# Interface mutations in a nanobody designed against a 4Fe-4S dicluster protein

## The starting interface

The starting design was a 120-residue nanobody (VHH) that sat against a helix and a neighbouring strand of its target, a 4Fe-4S dicluster domain-containing protein.

Target sequence: MTITNKKISLRFPRHLVDRPVVYHLIKDYNLELNILKATISSEEGHMVLELRGERADFDKGIEYLTKTGLIIDTLCREVTRNEARCTDCGACVTICPAQAFSVDSISRDITFDEEKCVVCGMCILSCPSRSMELHF

Starting nanobody sequence: DVQLVESGGGLVQPGGSLRLSCAASGFTVGERLMGWFRQAPGKEREFIGSIFWSDGSPFYAVSEKGRFTISRDNSKNTLYLQMNSLRPEDTAVYYCAATKGYYVNEFAYWGQGTLVTVSS

Backbone model:
Amino acid sequence: MTITNKKISLRFPRHLVDRPVVYHLIKDYNLELNILKATISSEEGHMVLELRGERADFDKGIEYLTKTGLIIDTLCREVTRNEARCTDCGACVTICPAQAFSVDSISRDITFDEEKCVVCGMCILSCPSRSMELHF
Amino acid sequence: DVQLVESGGGLVQPGGSLRLSCAASGFTVGERLMGWFRQAPGKEREFIGSIFWSDGSPFYAVSEKGRFTISRDNSKNTLYLQMNSLRPEDTAVYYCAATKGYYVNEFAYWGQGTLVTVSS
Repeated sequence: MTITNKKISLRFPRHLVDRPVVYHLIKDYNLELNILKATISSEEGHMVLELRGERADFDKGIEYLTKTGLIIDTLCREVTRNEARCTDCGACVTICPAQAFSVDSISRDITFDEEKCVVCGMCILSCPSRSMELHF
Repeated sequence: DVQLVESGGGLVQPGGSLRLSCAASGFTVGERLMGWFRQAPGKEREFIGSIFWSDGSPFYAVSEKGRFTISRDNSKNTLYLQMNSLRPEDTAVYYCAATKGYYVNEFAYWGQGTLVTVSS
């Protein structure tokens, strides 16, 4: 059995802010969860959830959220690079398991592709100038 | 690099069938939510349906009436759209789409599109 533990970002359109998705994720899909961030109003909702469960249950839970109409974003938008602090040392290029960093062959600048990021945190730990940050 | 290349469009008579293909590179088709869209001239882009990463179950737009079937072939890294009983109103540019990653459901990558024309 493979236990999956992942953080996801959910956005609730206005007509779905009263949907009991947390109840259903626990009850119907057998997922443990923690709420890491929640901002909910009558107009919209945003949550960051940490979900834990078997891979098959996790996949079906995500399908449920998608079919319900909730928007699931990558948490990579919460990982930022402070370019003013960056020394262009290249440690992040080497350490990143998703190869989200590259070096421009002309300018020698380091670029960050948020689309590749898997939010592992290795670049935050490895950056000598502490240019990489995680915000919730 | 994520890249999506559609093929299989063309001219077909009403009542005919076409199978569109979307060759994916830069990711494995079973790892992301993928879908099909179309855009008729002068109209907004319309969602047709998607296929989930789990067991590959399809999900179709409410307006879809069962003439279209979405499938994938993981060994060829290719997504398909089978279109049957085509009508002139199905004339559109058809787009393949994929999300940024596993467990994301907003589409971020798009192919160039393939034109389907249904006329006698």

All structures and effects on binding described here were computed, and should be read as plausible estimates rather than measurements. Residues are numbered sequentially along each chain, without an antibody numbering scheme.

The binder's CDR2 loop covered the target helix from Asp59 to Lys67. In CDR3, Tyr103 lay against the same helix and target Lys6, while Val104, Asn105 and Glu106 followed the target strand around Ile71 to Asp73. Each variant was compared with its parent, the best design at that point.

## CDR3 along the target helix and strand

Predicted affinity after mutation of tyrosine 102 to asparagine and glutamate 106 to proline stood far below that of the parent. Binder Tyr102 had packed against and hydrogen-bonded to target Arg55, while Glu106 had formed a salt bridge with target Arg11 and touched Ile71. The variant could not be placed reliably, and this pair alone did not show which mutation was responsible.

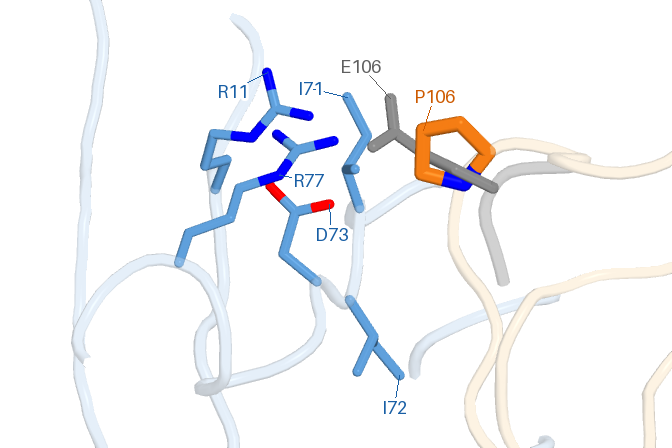
Glutamate 106 to proline, overlaid on the parent's pose near target Arg11, Ile71 and Asp73, with the old side chain gray, the new one orange and target residues blue. Throughout, dashed lines are the polar contacts of just the one model drawn; some don't hold up in repeat predictions, and the text doesn't count them.

For predicted binding, glycine 101 to arginine was strongly detrimental. The glycine had made no persistent contact with the target, and the variant had no well-defined pose, so the contacts left the loss unexplained.

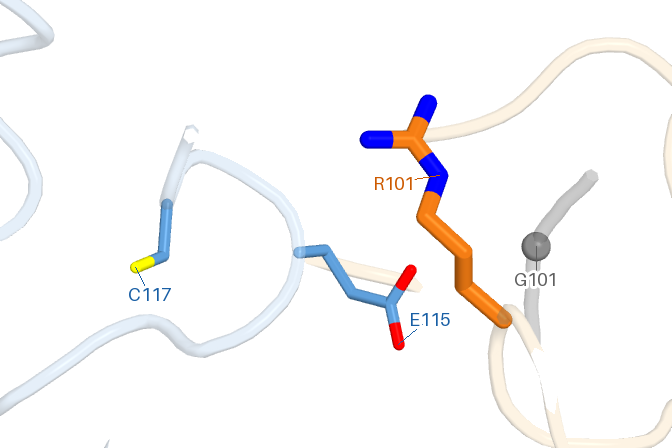
Glycine 101 to arginine, shown with target Glu115 and Cys117.

Introduced alone, tyrosine 102 to asparagine gave a modelled affinity that was severely compromised. This mutation was thus enough to unsettle the pose without the proline at position 106. The short, neutral amide probably could not replace the tyrosine's interactions with target Arg55.

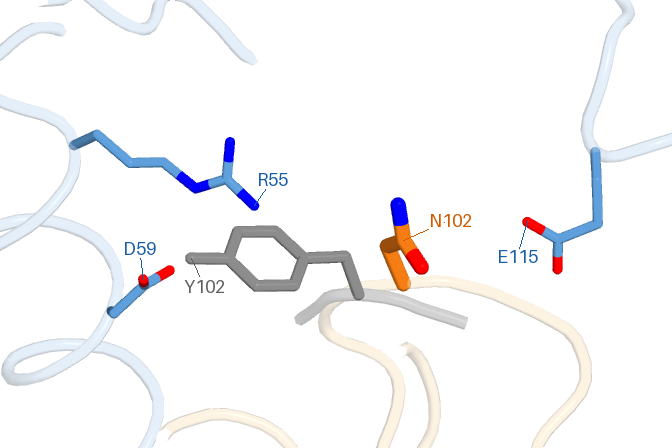
Tyrosine 102 to asparagine, shown with target Arg55, Asp59 and Glu115.

Against the parent, the asparagine 105 to phenylalanine variant lost heavily on predicted affinity. Binder Asn105 had hydrogen-bonded to target Thr66 and to the backbone of Leu70 and Ile72, and its own backbone had paired with that of Ile72. A phenyl ring is bulkier and cannot make those side-chain bonds, which may explain why no dependable pose emerged.

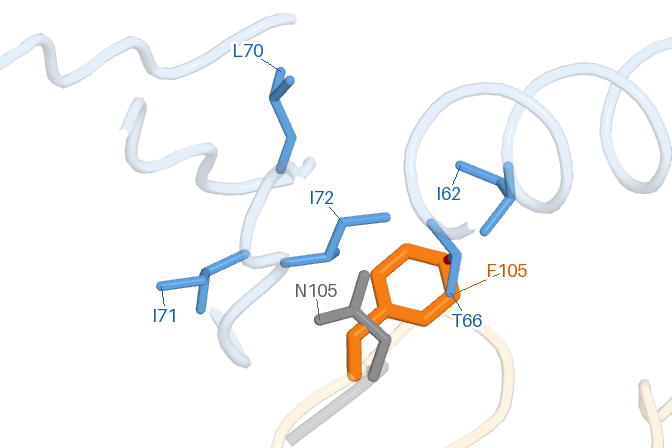
Asparagine 105 to phenylalanine, overlaid on the parent's pose near target Thr66, Leu70 and Ile72.

Computed affinity after valine 104 to alanine fell well below the parent's. The valine had rested on target Asp73 and Thr74, and a lone methyl group may have been too small to support the loop there, although the variant's placement was uncertain.

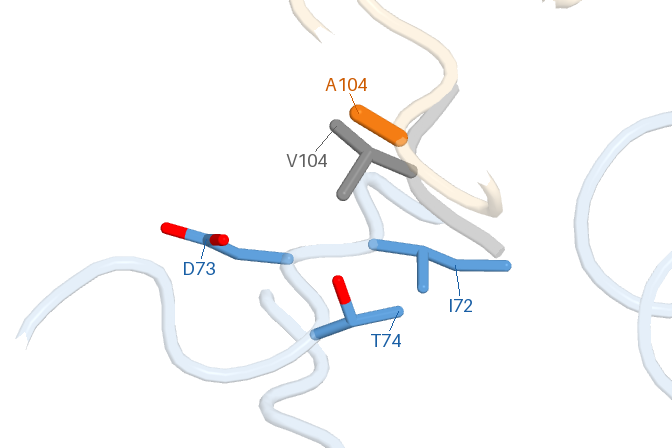
Valine 104 to alanine, shown with target Ile72, Asp73 and Thr74.

Together, lysine 100 to asparagine and tyrosine 109 to asparagine were highly detrimental to predicted binding. Binder Lys100 had been close to the like charge of target Arg77, and Tyr109 had made no lasting contact. Relieving that repulsion might have been expected to help, yet the pose became unreliable, a result the contacts did not explain.

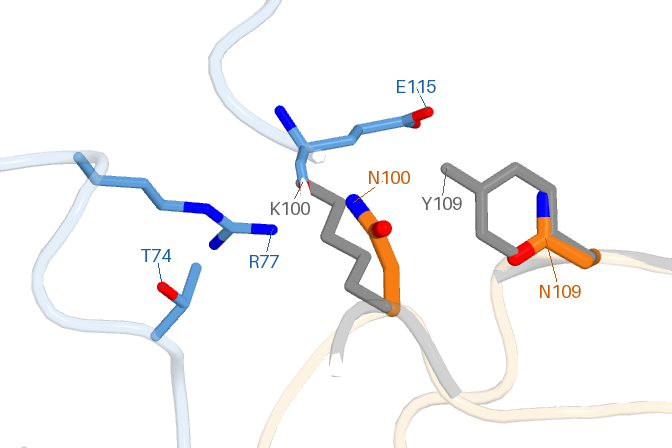
Lysine 100 and tyrosine 109, each changed to asparagine, overlaid on the parent's pose with target Thr74, Arg77 and Glu115.

On its own, tyrosine 109 to lysine gave an expected affinity that was essentially conserved. Neither side chain engaged the target consistently, although binder Ser57 gained a hydrogen bond to target Glu63. Position 109 therefore tolerated lysine, which did not establish that it would tolerate asparagine. The mutation was not retained.

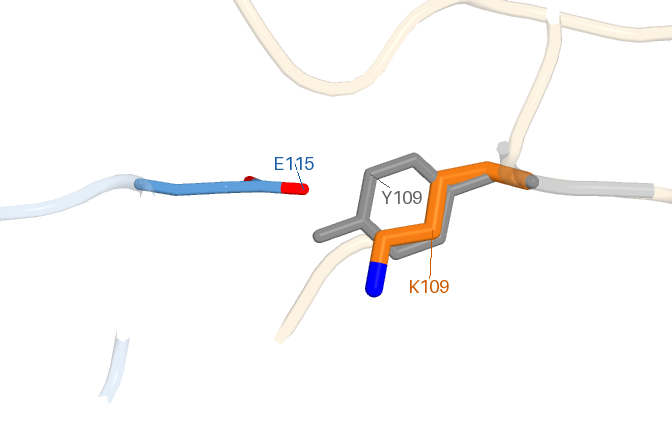
Tyrosine 109 to lysine, shown with target Glu115.

The tyrosine 103 to phenylalanine variant lost to the parent by a wide margin on modelled affinity. Binder Tyr103 had packed against target Lys6, Phe58, Asp59 and Ile62 and hydrogen-bonded to Arg55 and Asp59. Phenylalanine lacks only the hydroxyl, so the absence of a credible pose suggested that these hydrogen bonds helped to anchor the ring.

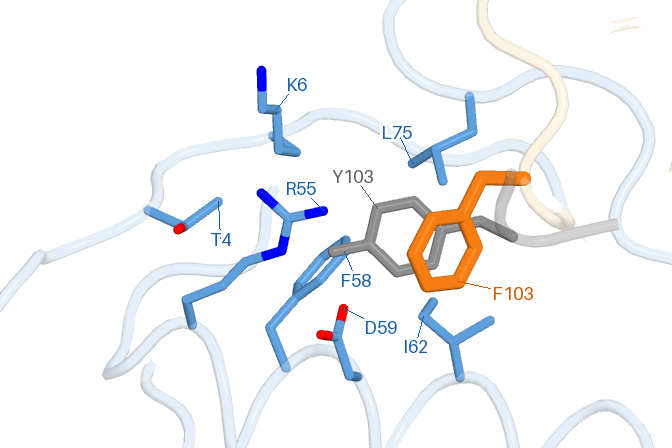
Tyrosine 103 to phenylalanine, shown with target Lys6, Arg55, Phe58, Asp59 and Ile62.

After valine 104 to proline and phenylalanine 107 to tryptophan, predicted affinity stood far below that of the parent. Binder Val104 had contacted target Asp73 and Thr74, whereas Phe107 had no regular partner on the target. The variant's position was unresolved; either a constrained backbone or the larger ring could have disturbed CDR3.

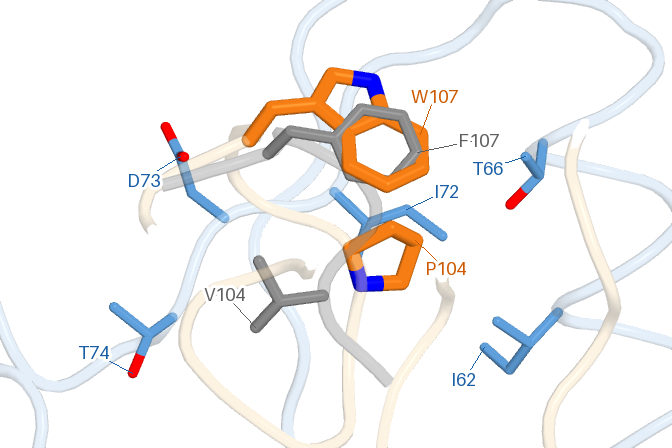
Valine 104 to proline and phenylalanine 107 to tryptophan, overlaid on the parent's pose near target Ile72, Asp73 and Thr74.

For computed binding, the combination of tyrosine 102 to glutamate and valine 104 to asparagine was beneficial. Binder Glu102 formed a salt bridge with target Arg55 in place of the tyrosine's packing and hydrogen bond, while Asn104 only grazed target Ile72, Asp73 and Thr74. Charge pairing could explain why glutamate served at position 102 where asparagine had not, but neither mutation was tested alone. Both were carried forward.

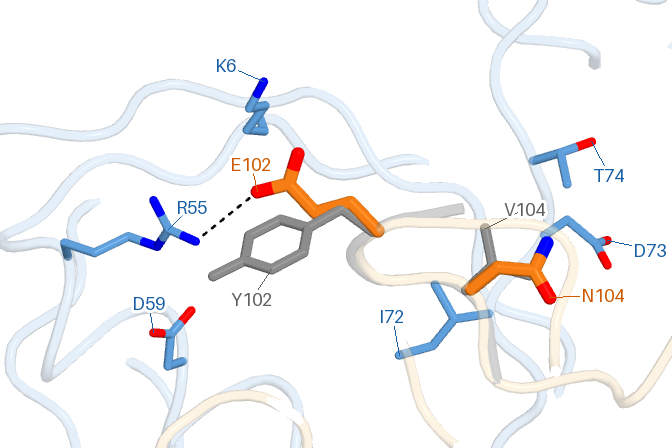
Tyrosine 102 to glutamate and valine 104 to asparagine, shown with target Lys6, Arg55, Asp73 and Thr74.

Introduced into this new parent, glycine 101 to arginine gave a predicted affinity that was improved, and it was kept. Where the glycine had lacked a partner, Arg101 formed a salt bridge with target Asp73. Binder Asn104 also gained packing on Asp73 and a hydrogen bond to the target's Ile72 backbone, and binder Trp53 came to rest on target Asp59. The same mutation had been strongly unfavorable in the starting design, so its value depended on the changes at positions 102 and 104. Perhaps these repositioned the loop, or the adjacent glutamate offset the added positive charge.

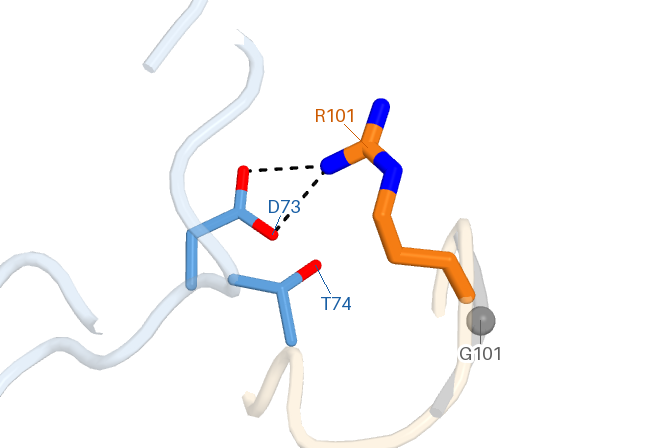
Glycine 101 to arginine, shown with target Asp73 and Thr74.

## CDR2 on the target helix

Against the updated parent, the aspartate 55 to proline variant lost on modelled affinity. Binder Asp55 had formed a salt bridge with target Lys60, despite lying near the like charge of Glu63. Proline merely brushed target Asp59, and binder Trp53 and Ser54 both ceased to pack on that residue. These losses apparently outweighed any relief of repulsion.

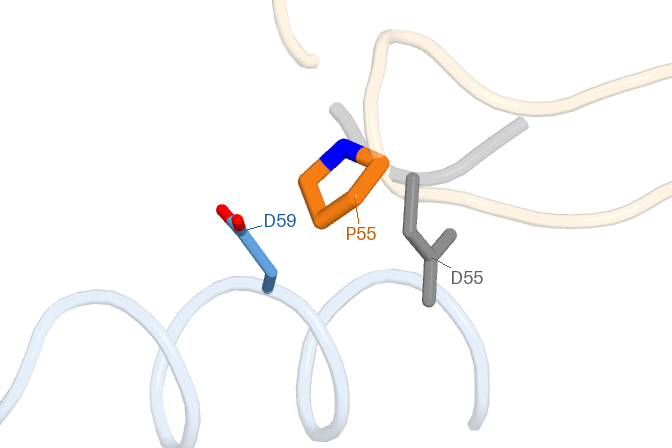
Aspartate 55 to proline near target Asp59, with the parent overlaid on the variant's pose.

Expected affinity after tryptophan 53 to asparagine stood below that of the parent. The indole had covered target Asp59 and Ile62, whereas the asparagine made only marginal contact with target Arg55. A small polar group was presumably a poor substitute for a broad ring on this partly hydrophobic face of the helix.

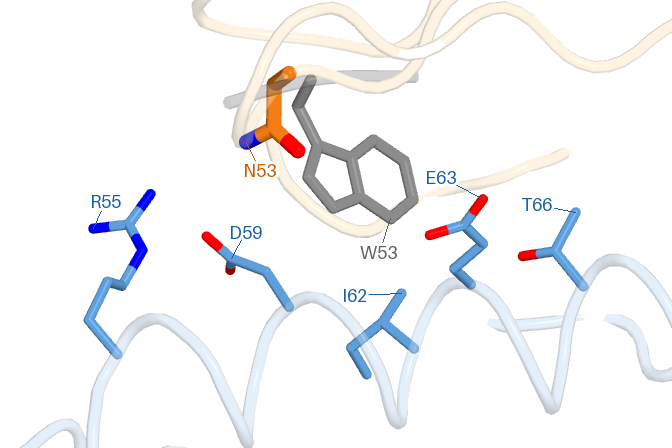
Tryptophan 53 to asparagine, shown with target Arg55, Asp59 and Ile62.

For predicted binding, serine 54 to glycine was beneficial, and it was carried forward. The serine had packed on target Asp59, which the glycine scarcely reached, but binder Trp53 gained a hydrogen bond to the backbone of that aspartate. Removing the side chain may have given the loop the room or flexibility to seat the tryptophan better.

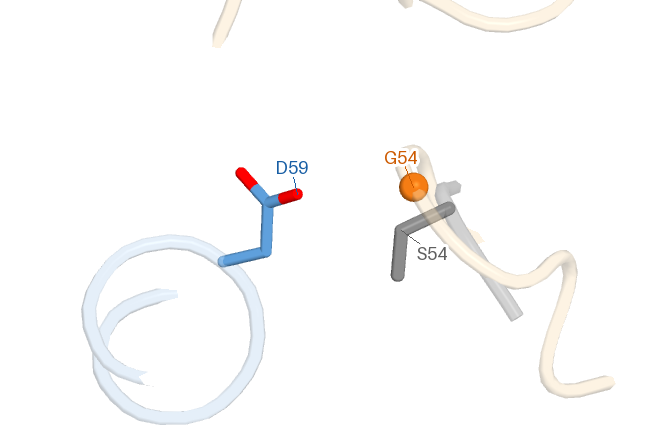
Serine 54 to glycine, shown with target Asp59.

## The center of the CDR3 contact

In the parent now carrying Gly54, tyrosine 103 to arginine gave a computed affinity that was badly compromised. The tyrosine had retained its earlier contacts and also packed on target Thr74, but the arginine variant could not be positioned with confidence. A flexible cation probably suited neither the hydrophobic Phe58 and Ile62 of the target nor its positively charged Lys6 and Arg55.

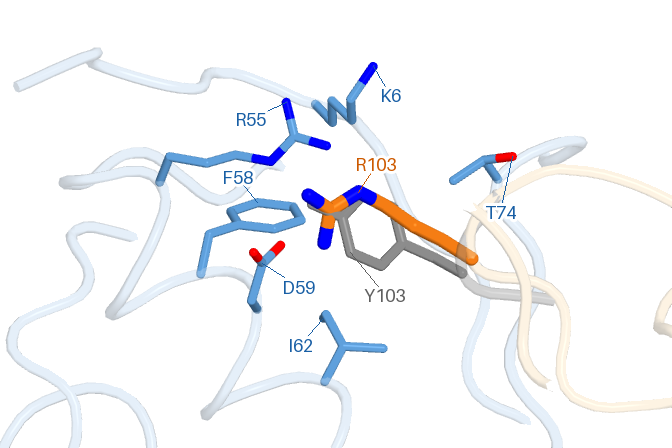
Tyrosine 103 to arginine, overlaid on the parent's pose near target Lys6, Arg55, Phe58 and Ile62.

Against the parent, the asparagine 104 to proline variant lost heavily on predicted affinity. Binder Asn104 had hydrogen-bonded to target Asp73 and the Ile72 backbone, and no trustworthy pose remained after its replacement. Proline has no polar side chain and restricts the backbone, either of which could have spoiled the fit along the strand.

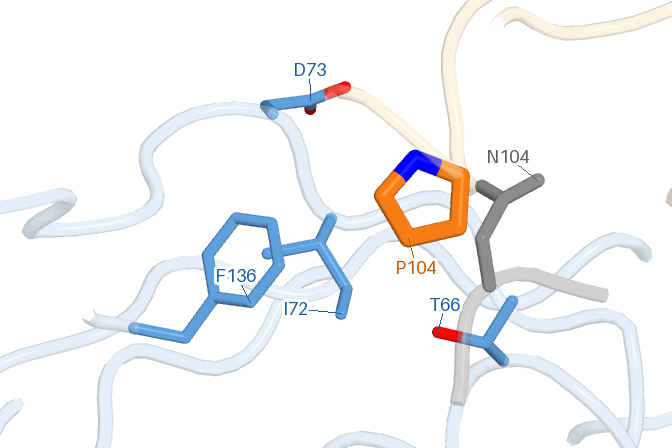
Asparagine 104 to proline, shown with target Thr66, Ile72 and Asp73.

Modelled affinity after tyrosine 103 to isoleucine stood far below the parent's. The isoleucine still packed on target Phe58 and Thr74 and made a backbone hydrogen bond with the latter, but it lost the contacts with target Lys6, Arg55, Asp59 and Ile62. In CDR2, Phe52 came away from target Lys67, and Trp53 traded its packing and backbone bond at target Asp59 for a side-chain hydrogen bond. Hydrophobicity alone again seemed insufficient at position 103.

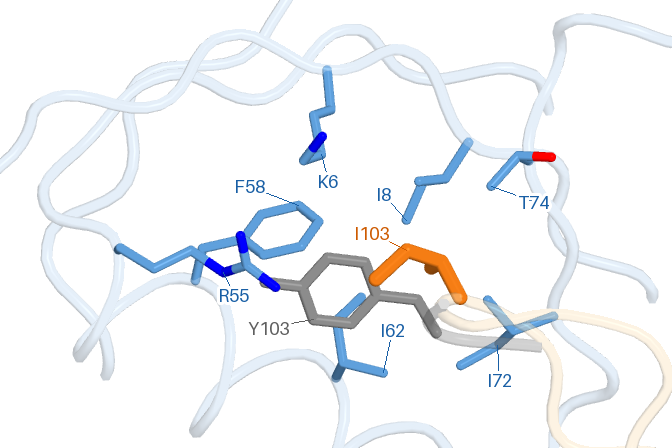
Tyrosine 103 to isoleucine, shown with target Lys6, Arg55, Phe58, Ile62 and Thr74.

## The interface as a whole

The best design combined serine 54 to glycine, glycine 101 to arginine, tyrosine 102 to glutamate and valine 104 to asparagine. It was predicted to bind far better than the starting design, with a confidently modelled interface.

Final nanobody sequence: DVQLVESGGGLVQPGGSLRLSCAASGFTVGERLMGWFRQAPGKEREFIGSIFWGDGSPFYAVSEKGRFTISRDNSKNTLYLQMNSLRPEDTAVYYCAATKREYNNEFAYWGQGTLVTVSS

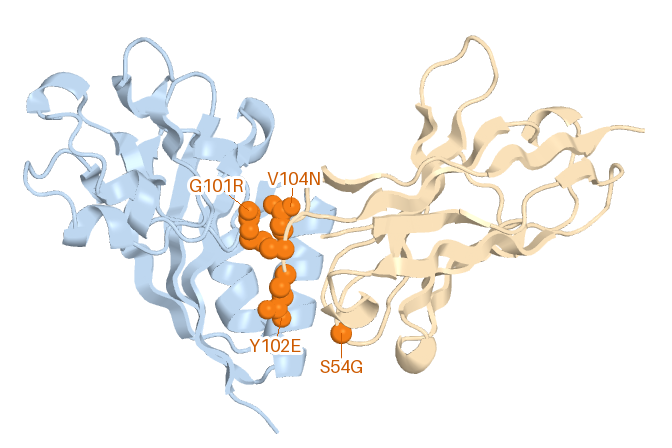
The final complex, with the target pale blue, the binder pale orange and the side chains that differ from the start as orange spheres.

The predictions favored a binder anchored by Tyr103, whose ring and hydroxyl both engaged the target helix, and by Asn105, whose small amide bonded to the target backbone. Around these, they favored complementary charges: binder Glu102 with target Lys6 and Arg55, binder Asp55 with target Lys60, and binder Arg101 with target Asp73, the last only once Glu102 and the hydrogen-bonding Asn104 were present. In CDR2 they preferred a large aromatic residue at position 53 beside glycine at 54; binder Phe52 and Phe59 also packed on the helix but were never varied. The changes to avoid, on these predictions, were replacement of either anchor, asparagine at position 53 or 102, alanine at 104, and proline at 55 or 104.